Interviewer: The site on this cyclophilin TM1367-like domain-containing protein from Terriglobia mixes aromatic rings with charged and polar groups. How does a nanobody cover the rings while leaving the polar groups with partners?

The target sequence is: MTMYKVIIRVGDIVLDCEWNDSPTANLIHAALPIDARGNYWGGEIYFEIPVQAPQEERARAVVEPGTVAYWPAGHCLCVFWGPTPASEGDECRAASAVNIVGRVINADVLPGLTAREIRVEAGT

The starting nanobody is: QVQLQESGGGLVQPGGSLRLSCAASGSVSSIYLMGWYRQPPGKQREWVATIDKFGTLEYADSVKGRFAISRDNAKNTVYLQMNDLKPEDTAVYYCNAMTRSGESWGQGTQVTVSS

Folding the sequences together gives this model.
């Protein structure tokens, strides 16, 4: 099992992430650093990245809070922390199936996000 | 910007059928997926169904087996076929598009299921 340390900066807030060794995670890590502009969707922020990856066999629509995922339909990186407009109950539900890339370690800061300026970079 | 126009709502008896349409115009190439939401009287808007650009379909549990979402790419139009309608399906139905710049919403179309 190989894991990456990745930083997602959302304005002045820093998200400390651990990414898995999936094919999608490897492709995105190889494209870092990435600058983007985020869009909020309930308990989710998503942003387009310059990475095209196919839907993985283990892709799913319902994820855990704090999940970092890649959305093939939009070529977007996504971070979830709560219910979205597509959710039933308390679940975190993506608009369609996503590839799981990692998790935010300091996930308690996620509900406080308001900025849209995003930088994704490799951690130390 | 994406503009969405719904049509096809109306009054129908329980057990009946309706077909909703949502025509997209403007920056349609920026659309990642389209879907349907509804707002029942006195309740919050709730998700119904989505179709993404790959044709993957998703449905809320309450409508599975009764509703079918589909798309006509030549017309930039998404449909919701609603069968076996029940009084609890009464709502304003909204079309939604998720785009590169955020969500776009239609104005809504009323569906009333009553004898």
């Amino acid at each position: 099992m190989t894991m990456y340390k990745v930083i997602i900066r959302v304005g002045d807030i820093v998200l400390d992430c651990e990414w898995n060794d999936s094919p999608t995670a490897n492709l995105i890590h190889a494209a870092l650093p990435i600058d983007a502009r985020g869009n909020y969707w309930g308990g989710e922020i998503y942003f387009e990245i310059p990475v095209q990856a196919p839907q993985e066999e283990r892709a799913r629509a319902v994820v855990e809070p704090g999940t970092v995922a890649y959305w093939p339909a939009g070529h977007c990186l996504c971070v979830f922390w709560g219910p979205t407009p597509a959710s039933e109950g308390d679940e975190c539900r993506a608009a369609s199936a996503v590839n799981i890339v990692g998790r935010v370690i300091n996930a308690d800061v996620l509900p406080g996000l308001t900025a849209r300026e995003i930088r994704v970079e490799a951690g130390t | 910007q994406v503009q969405l126009q719904e049509s096809g709502g109306g009054l129908v008896q329980p057990g009946g059928s309706l077909r909703l349409s949502c025509a997209a115009s403007g920056s349609v190439s920026s659309i990642y997926l389209m879907g349907w939401y509804r707002q029942p009287p006195g309740k919050q808007r709730e998700w119904v169904a989505t179709i993404d650009k790959f044709g993957t379909l998703e449905y809320a549990d309450s409508v599975k087996g009764r509703f079918a979402i589909s798309r006509d790419n030549a017309k930039n139009t998404v449909y919701l076929q609603m069968n076996d309608l029940k009084p609890e399906d009464t709502a304003v139905y909204y079309c939604n598009a998720m785009t590169r710049s955020g969500e776009s919403w239609g104005q809504g179309t009323q569906v009333t299921v009553s004898s």

Designer: At the outset, the binder's Y32, L33 and M98 share the job of covering target W41, Y46 and W71, while its R100 pairs with target E48. Numbering runs sequentially along each chain, not by an antibody scheme. Every structure and effect on binding here is computed, not measured.

Interviewer: What does E103→W do in the binder's CDR3?

Designer: It ranks far worse. The glutamate lies against target W41 and hydrogen-bonds to it, whereas the variant has no reliable bound structure. Lost bonding or added bulk could be responsible.

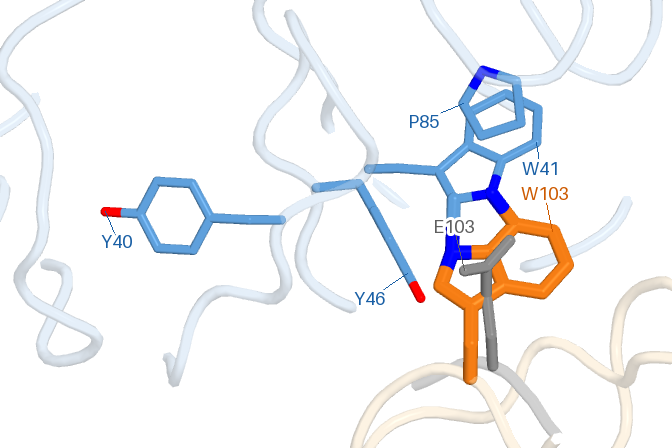
E103→W near target W41, Y46 and P85, with the old side chain gray, the new one orange and target residues blue. Each close-up shows one of several predicted models, with close polar atoms joined by dashes; the text counts only contacts that most of the models share.

Interviewer: And L33→I, in CDR1?

Designer: Predicted affinity falls steeply. Leucine touches target W71 and A95. Isoleucine is just as hydrophobic, so shape may matter, but the modelled complex is too uncertain to show how.

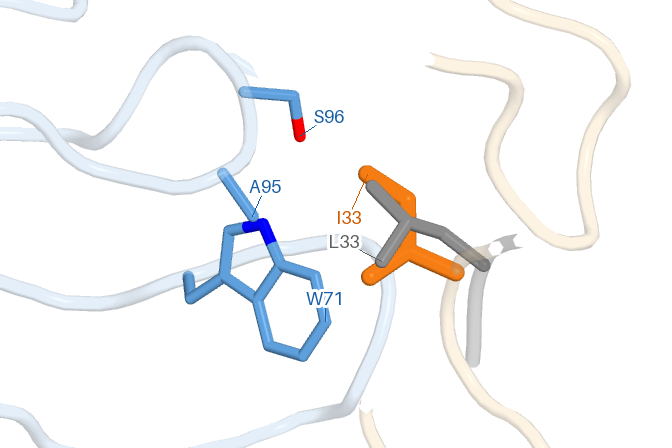
L33→I beside target W71, A95 and S96.

Interviewer: What about K53→R + M98→L + S101→Y?

Designer: This variant ranks better and becomes the parent sequence, the basis for further substitutions and comparisons. In CDR2, R53 keeps lysine's hydrogen bond to the target's A73 backbone and adds one to H75. In CDR3, L98 stays on target W41 and trades Y46 and A95 for W71, while Y101 only grazes target N39. Hydrogen bonds to target S96 and E88 disappear elsewhere. No single substitution can take the credit.

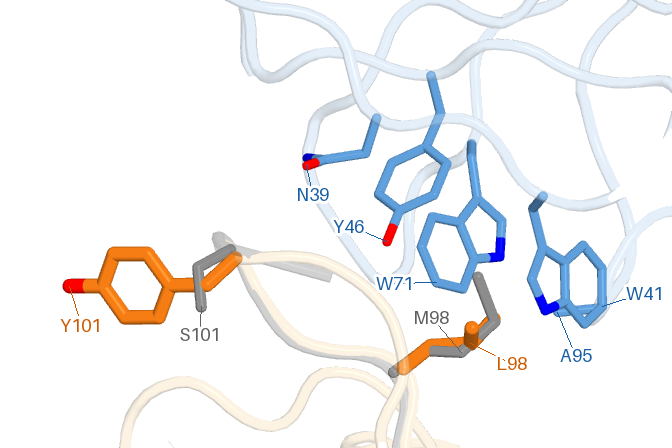
M98→L and S101→Y with target N39, W41, Y46 and W71.

Interviewer: How does Y32→R + L98→F + Y101→R fare?

Designer: It comes out far behind in the prediction. The parent's Y32 and L98 both lean on target W71, so a charge or a larger ring might disturb that patch, though the variant cannot be placed with confidence.

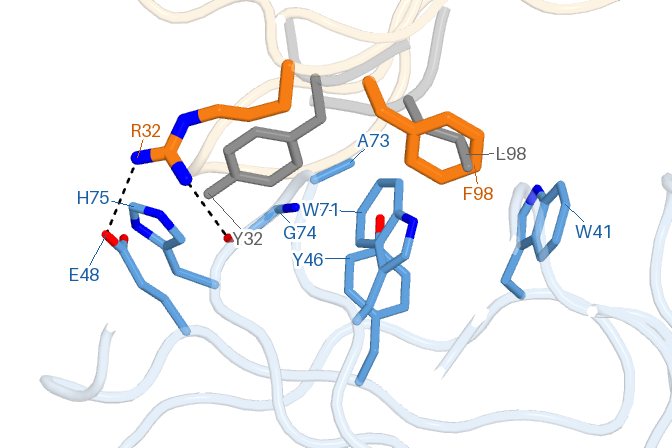
Y32→R and L98→F among target W41, Y46, E48 and W71.

Interviewer: And L33→M + R100→T + G102→S?

Designer: That is predicted to bind much worse, with no settled position on the target. Threonine cannot reproduce R100's salt bridge to target E48, which is one plausible cause among the three substitutions.

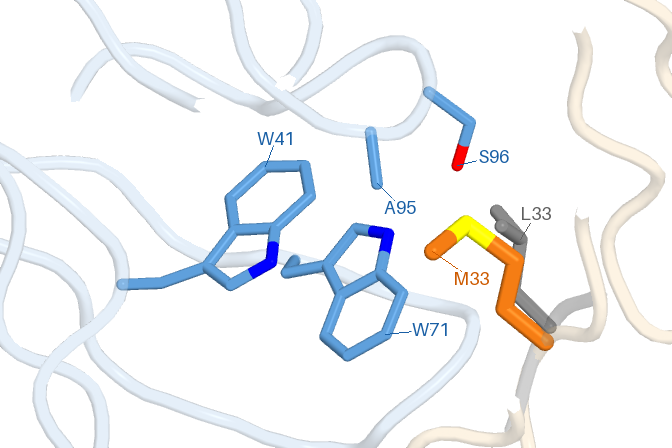
L33→M near target W41, W71 and A95.

Interviewer: What happens with R100→F + G102→N?

Designer: The pair is predicted to destabilize the complex greatly, leaving its geometry unclear. It removes the charge facing target E48 and adds a side chain where glycine skims target N39 and Y46. Either could hurt.

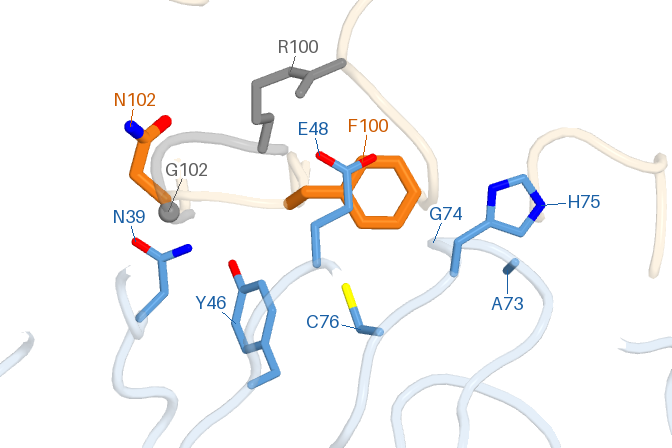
R100→F + G102→N overlaid on the parent's pose, near target N39, Y46 and E48.

Interviewer: And F54→W + L98→K?

Designer: It ranks far worse and gives no dependable structure. F54 rests on target P72 and A73, and L98 on target W41 and W71. Burying lysine's charge may be costly, but the larger ring at 54 is also a suspect.

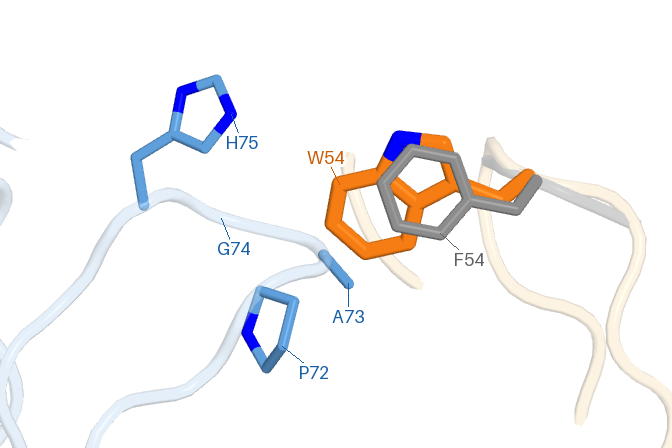
F54→W overlaid on the parent's pose, beside target P72 and A73.

Interviewer: What does G102→I do alone?

Designer: Predicted affinity falls sharply, and the binder's placement becomes uncertain. Glycine hardly touches target N39 and Y46, so I infer that it matters for its small size or the backbone shapes it allows.

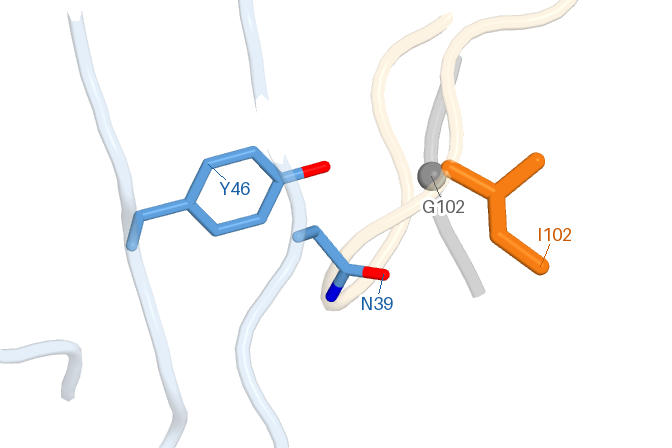
G102→I overlaid on the parent's pose, by target N39 and Y46.

Interviewer: How about Y32→F?

Designer: It is predicted to bind better and joins the parent sequence. The ring still lies against target W71, G74 and C76, although the hydrogen bond to E48 goes. Perhaps that bond does not repay the cost of stripping water from tyrosine's hydroxyl.

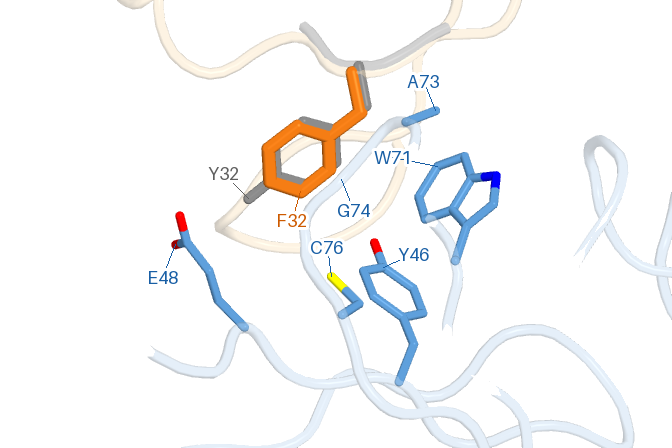
Y32→F among target E48, W71, G74 and C76.

Interviewer: And L33→V + R100→W?

Designer: This variant ranks far worse, without a trustworthy bound arrangement. R100 lies along target E48, forms a salt bridge with it, and makes a backbone hydrogen bond to target N39. Tryptophan cannot supply the charge, though the pairing leaves the cause open.

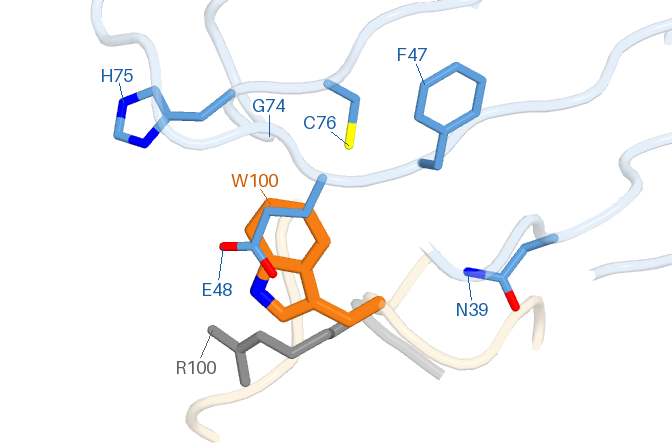
R100→W overlaid on the parent's pose, near target N39 and E48.

Interviewer: What does F32→L give?

Designer: Predicted affinity falls. Leucine keeps contact with target W71 and G74 but loses C76, suggesting that the flat ring fills this space more completely.

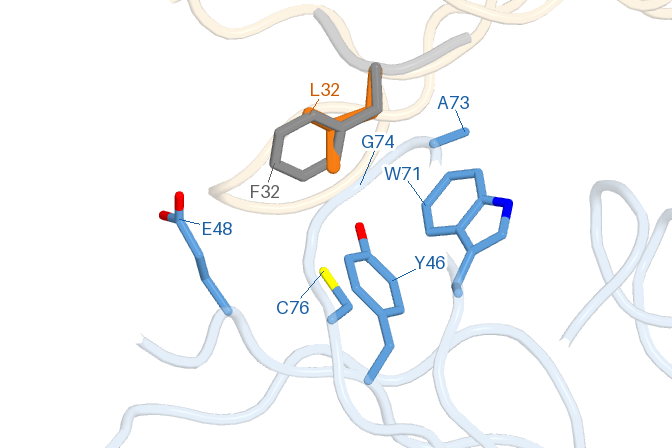
F32→L with target W71, G74 and C76.

Interviewer: And G102→H?

Designer: It comes out far behind in the prediction, with no clear binding geometry. Two quite different side chains now fare poorly near target N39 and Y46, which supports a need for glycine's compactness or flexibility.

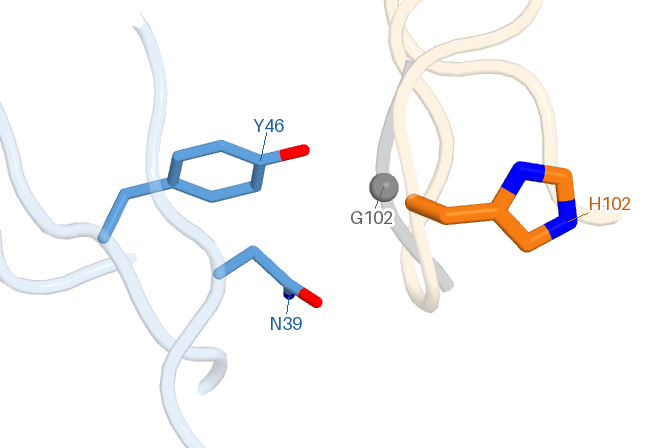
G102→H beside target N39 and Y46.

Interviewer: What about L33→V by itself?

Designer: It ranks about the same, so the parent sequence keeps leucine. Valine touches the same target W71 and A95, while binder W47 gains contact with target R93, and binder D52 with target S96. This points to R100→W as the main liability in the earlier pair. Since valine branches next to the backbone just as isoleucine does, branching alone cannot explain L33→I.

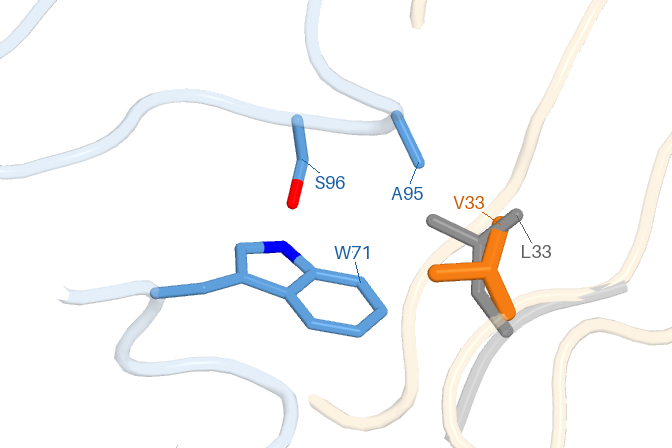
L33→V near target W71, A95 and S96.

Interviewer: How does T99→L + R100→P do?

Designer: It is predicted to destabilize the complex severely, and no firm structure emerges. T99 and R100 make backbone hydrogen bonds to target Y46 and N39, respectively. Proline restricts the backbone, lacks an amide hydrogen and carries no charge, so it is a likely culprit, but leucine may contribute.

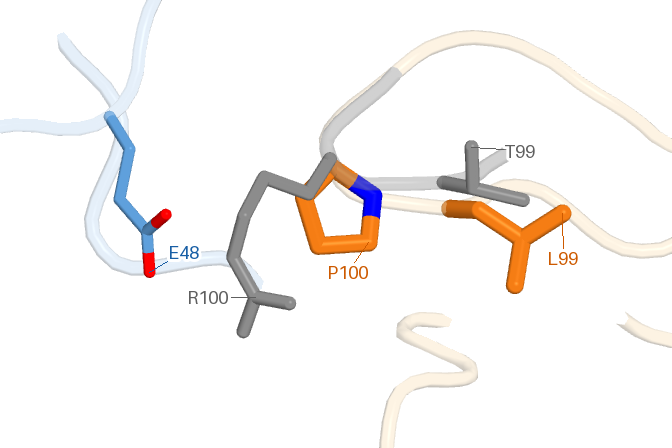
T99→L + R100→P with target E48.

Interviewer: And E103→D?

Designer: Predicted affinity rises, and the substitution is kept. Aspartate preserves both the hydrogen bond and the packing with target W41. Binder L98 gains target Y46 and binder W105 gains target P85, while binder F54 loses target P72. The shorter acid may let CDR3 settle closer.

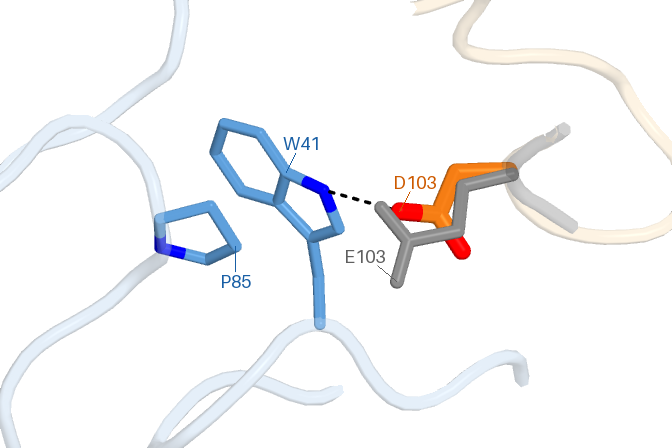
E103→D beside target W41 and P85.

Interviewer: What does M34→V do?

Designer: It ranks better and enters the parent sequence. Neither side chain at this CDR1 position makes lasting contact with the target, although binder F32 now touches target E48. An indirect effect on loop shape is possible, but the contacts do not settle it.

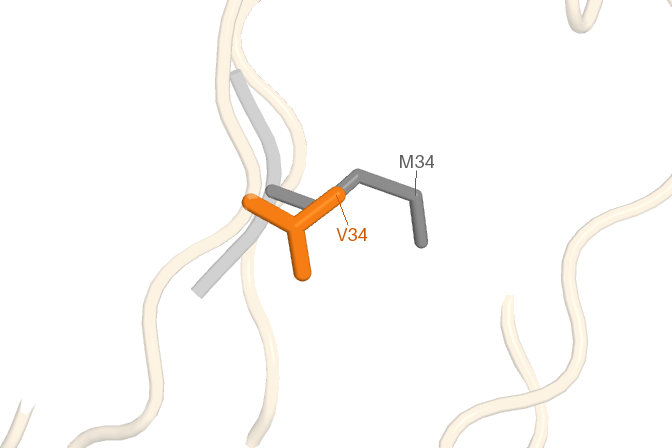
M34→V, with no target residue close enough to draw.

Interviewer: And L33→A + F54→L?

Designer: Together they are predicted to stabilize the complex, and both carry forward. A33 keeps target W71 but lets go of A95, and L54 reaches target P72 as well as A73. Binder D52 regains its hydrogen bond to target S96, and binder F32 and W47 pick up packing on target C76 and R93, while binder Y37 loses target A86. Smaller side chains may help their neighbours seat, though their separate shares are unknown.

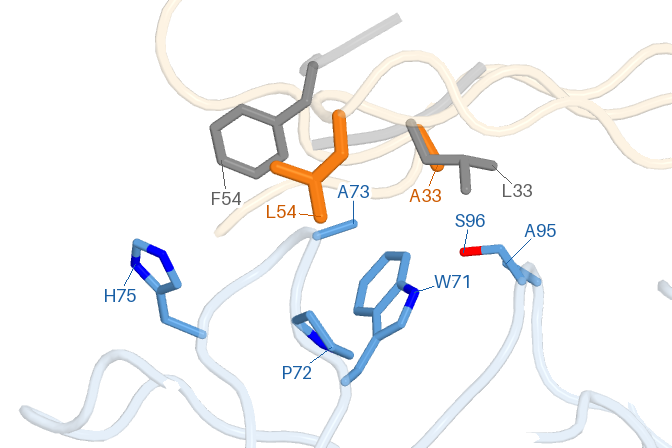
L33→A + F54→L near target W71, P72, A73 and A95.

Interviewer: What about D52→L + T56→S + T99→S?

Designer: That variant is predicted to bind much worse. L52 still touches target A73 and S96 but loses the hydrogen bond to S96. S56 gives up only faint contacts, and S99 keeps the backbone bond to target Y46. Packing by binder L54 on target P72 and A73 also goes, as does binder W47's on target R93. I suspect the loss of aspartate, but it is not isolated.

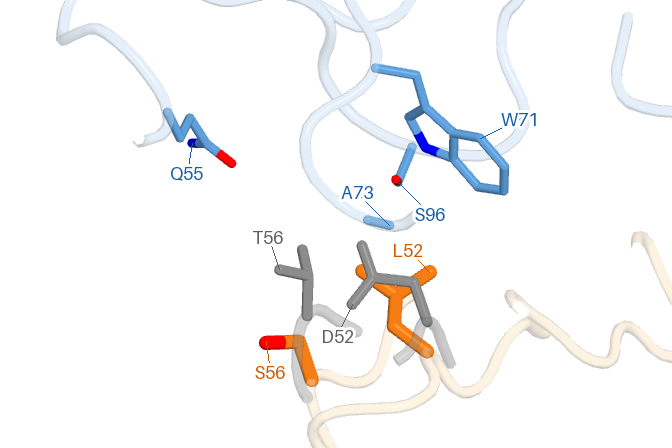
D52→L and T56→S with target Q55, A73 and S96.

Interviewer: And F32→W?

Designer: It ranks worse. Tryptophan keeps target W71, G74 and C76 and adds Y46 and E48, but binder R100 stops packing against E48. The larger ring may crowd that arginine, so touching more residues need not help.

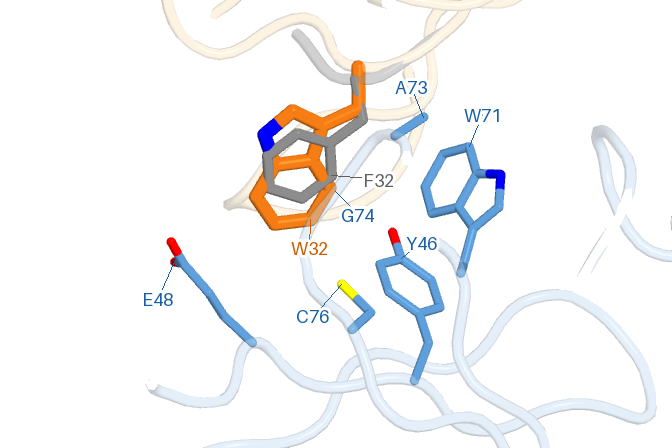
F32→W among target Y46, E48, W71 and C76.

Interviewer: Which design is best overall?

Designer: The one carrying Y32→F + L33→A + M34→V + K53→R + F54→L + M98→L + S101→Y + E103→D. It ranks far better than the start, and its interface is predicted with confidence.

Its sequence is: QVQLQESGGGLVQPGGSLRLSCAASGSVSSIFAVGWYRQPPGKQREWVATIDRLGTLEYADSVKGRFAISRDNAKNTVYLQMNDLKPEDTAVYYCNALTRYGDSWGQGTQVTVSS

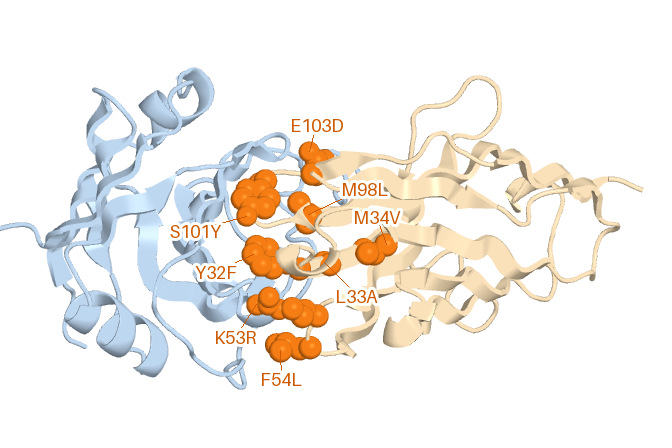
The final complex, with the target pale blue, the binder pale orange and side chains that differ from the start as orange spheres.

Interviewer: So what does this target want from a binder?

Designer: The predictions favor closely fitted hydrophobic cover. At binder position 32, phenylalanine suits target W71, G74 and C76 better than tyrosine, leucine or tryptophan. Leucine at 98 spans target W41, Y46 and W71, with alanine at 33 and leucine at 54 adding compact packing, although those three are supported only in combinations. Valine at 34 appears to help indirectly.

Around that patch, they favor polar partners: binder R100 for target E48, D103 for target W41, D52 for target S96 and R53 for the target's A73 backbone. CDR3 also makes backbone hydrogen bonds to target N39 and Y46, and does best with glycine at 102. The predictions argue against bulk at 102, tryptophan at 103 and isoleucine at 33. With less certainty, because the substitutions come in groups, they also disfavor positive charge at 32 or 98 and giving up D52 or R100.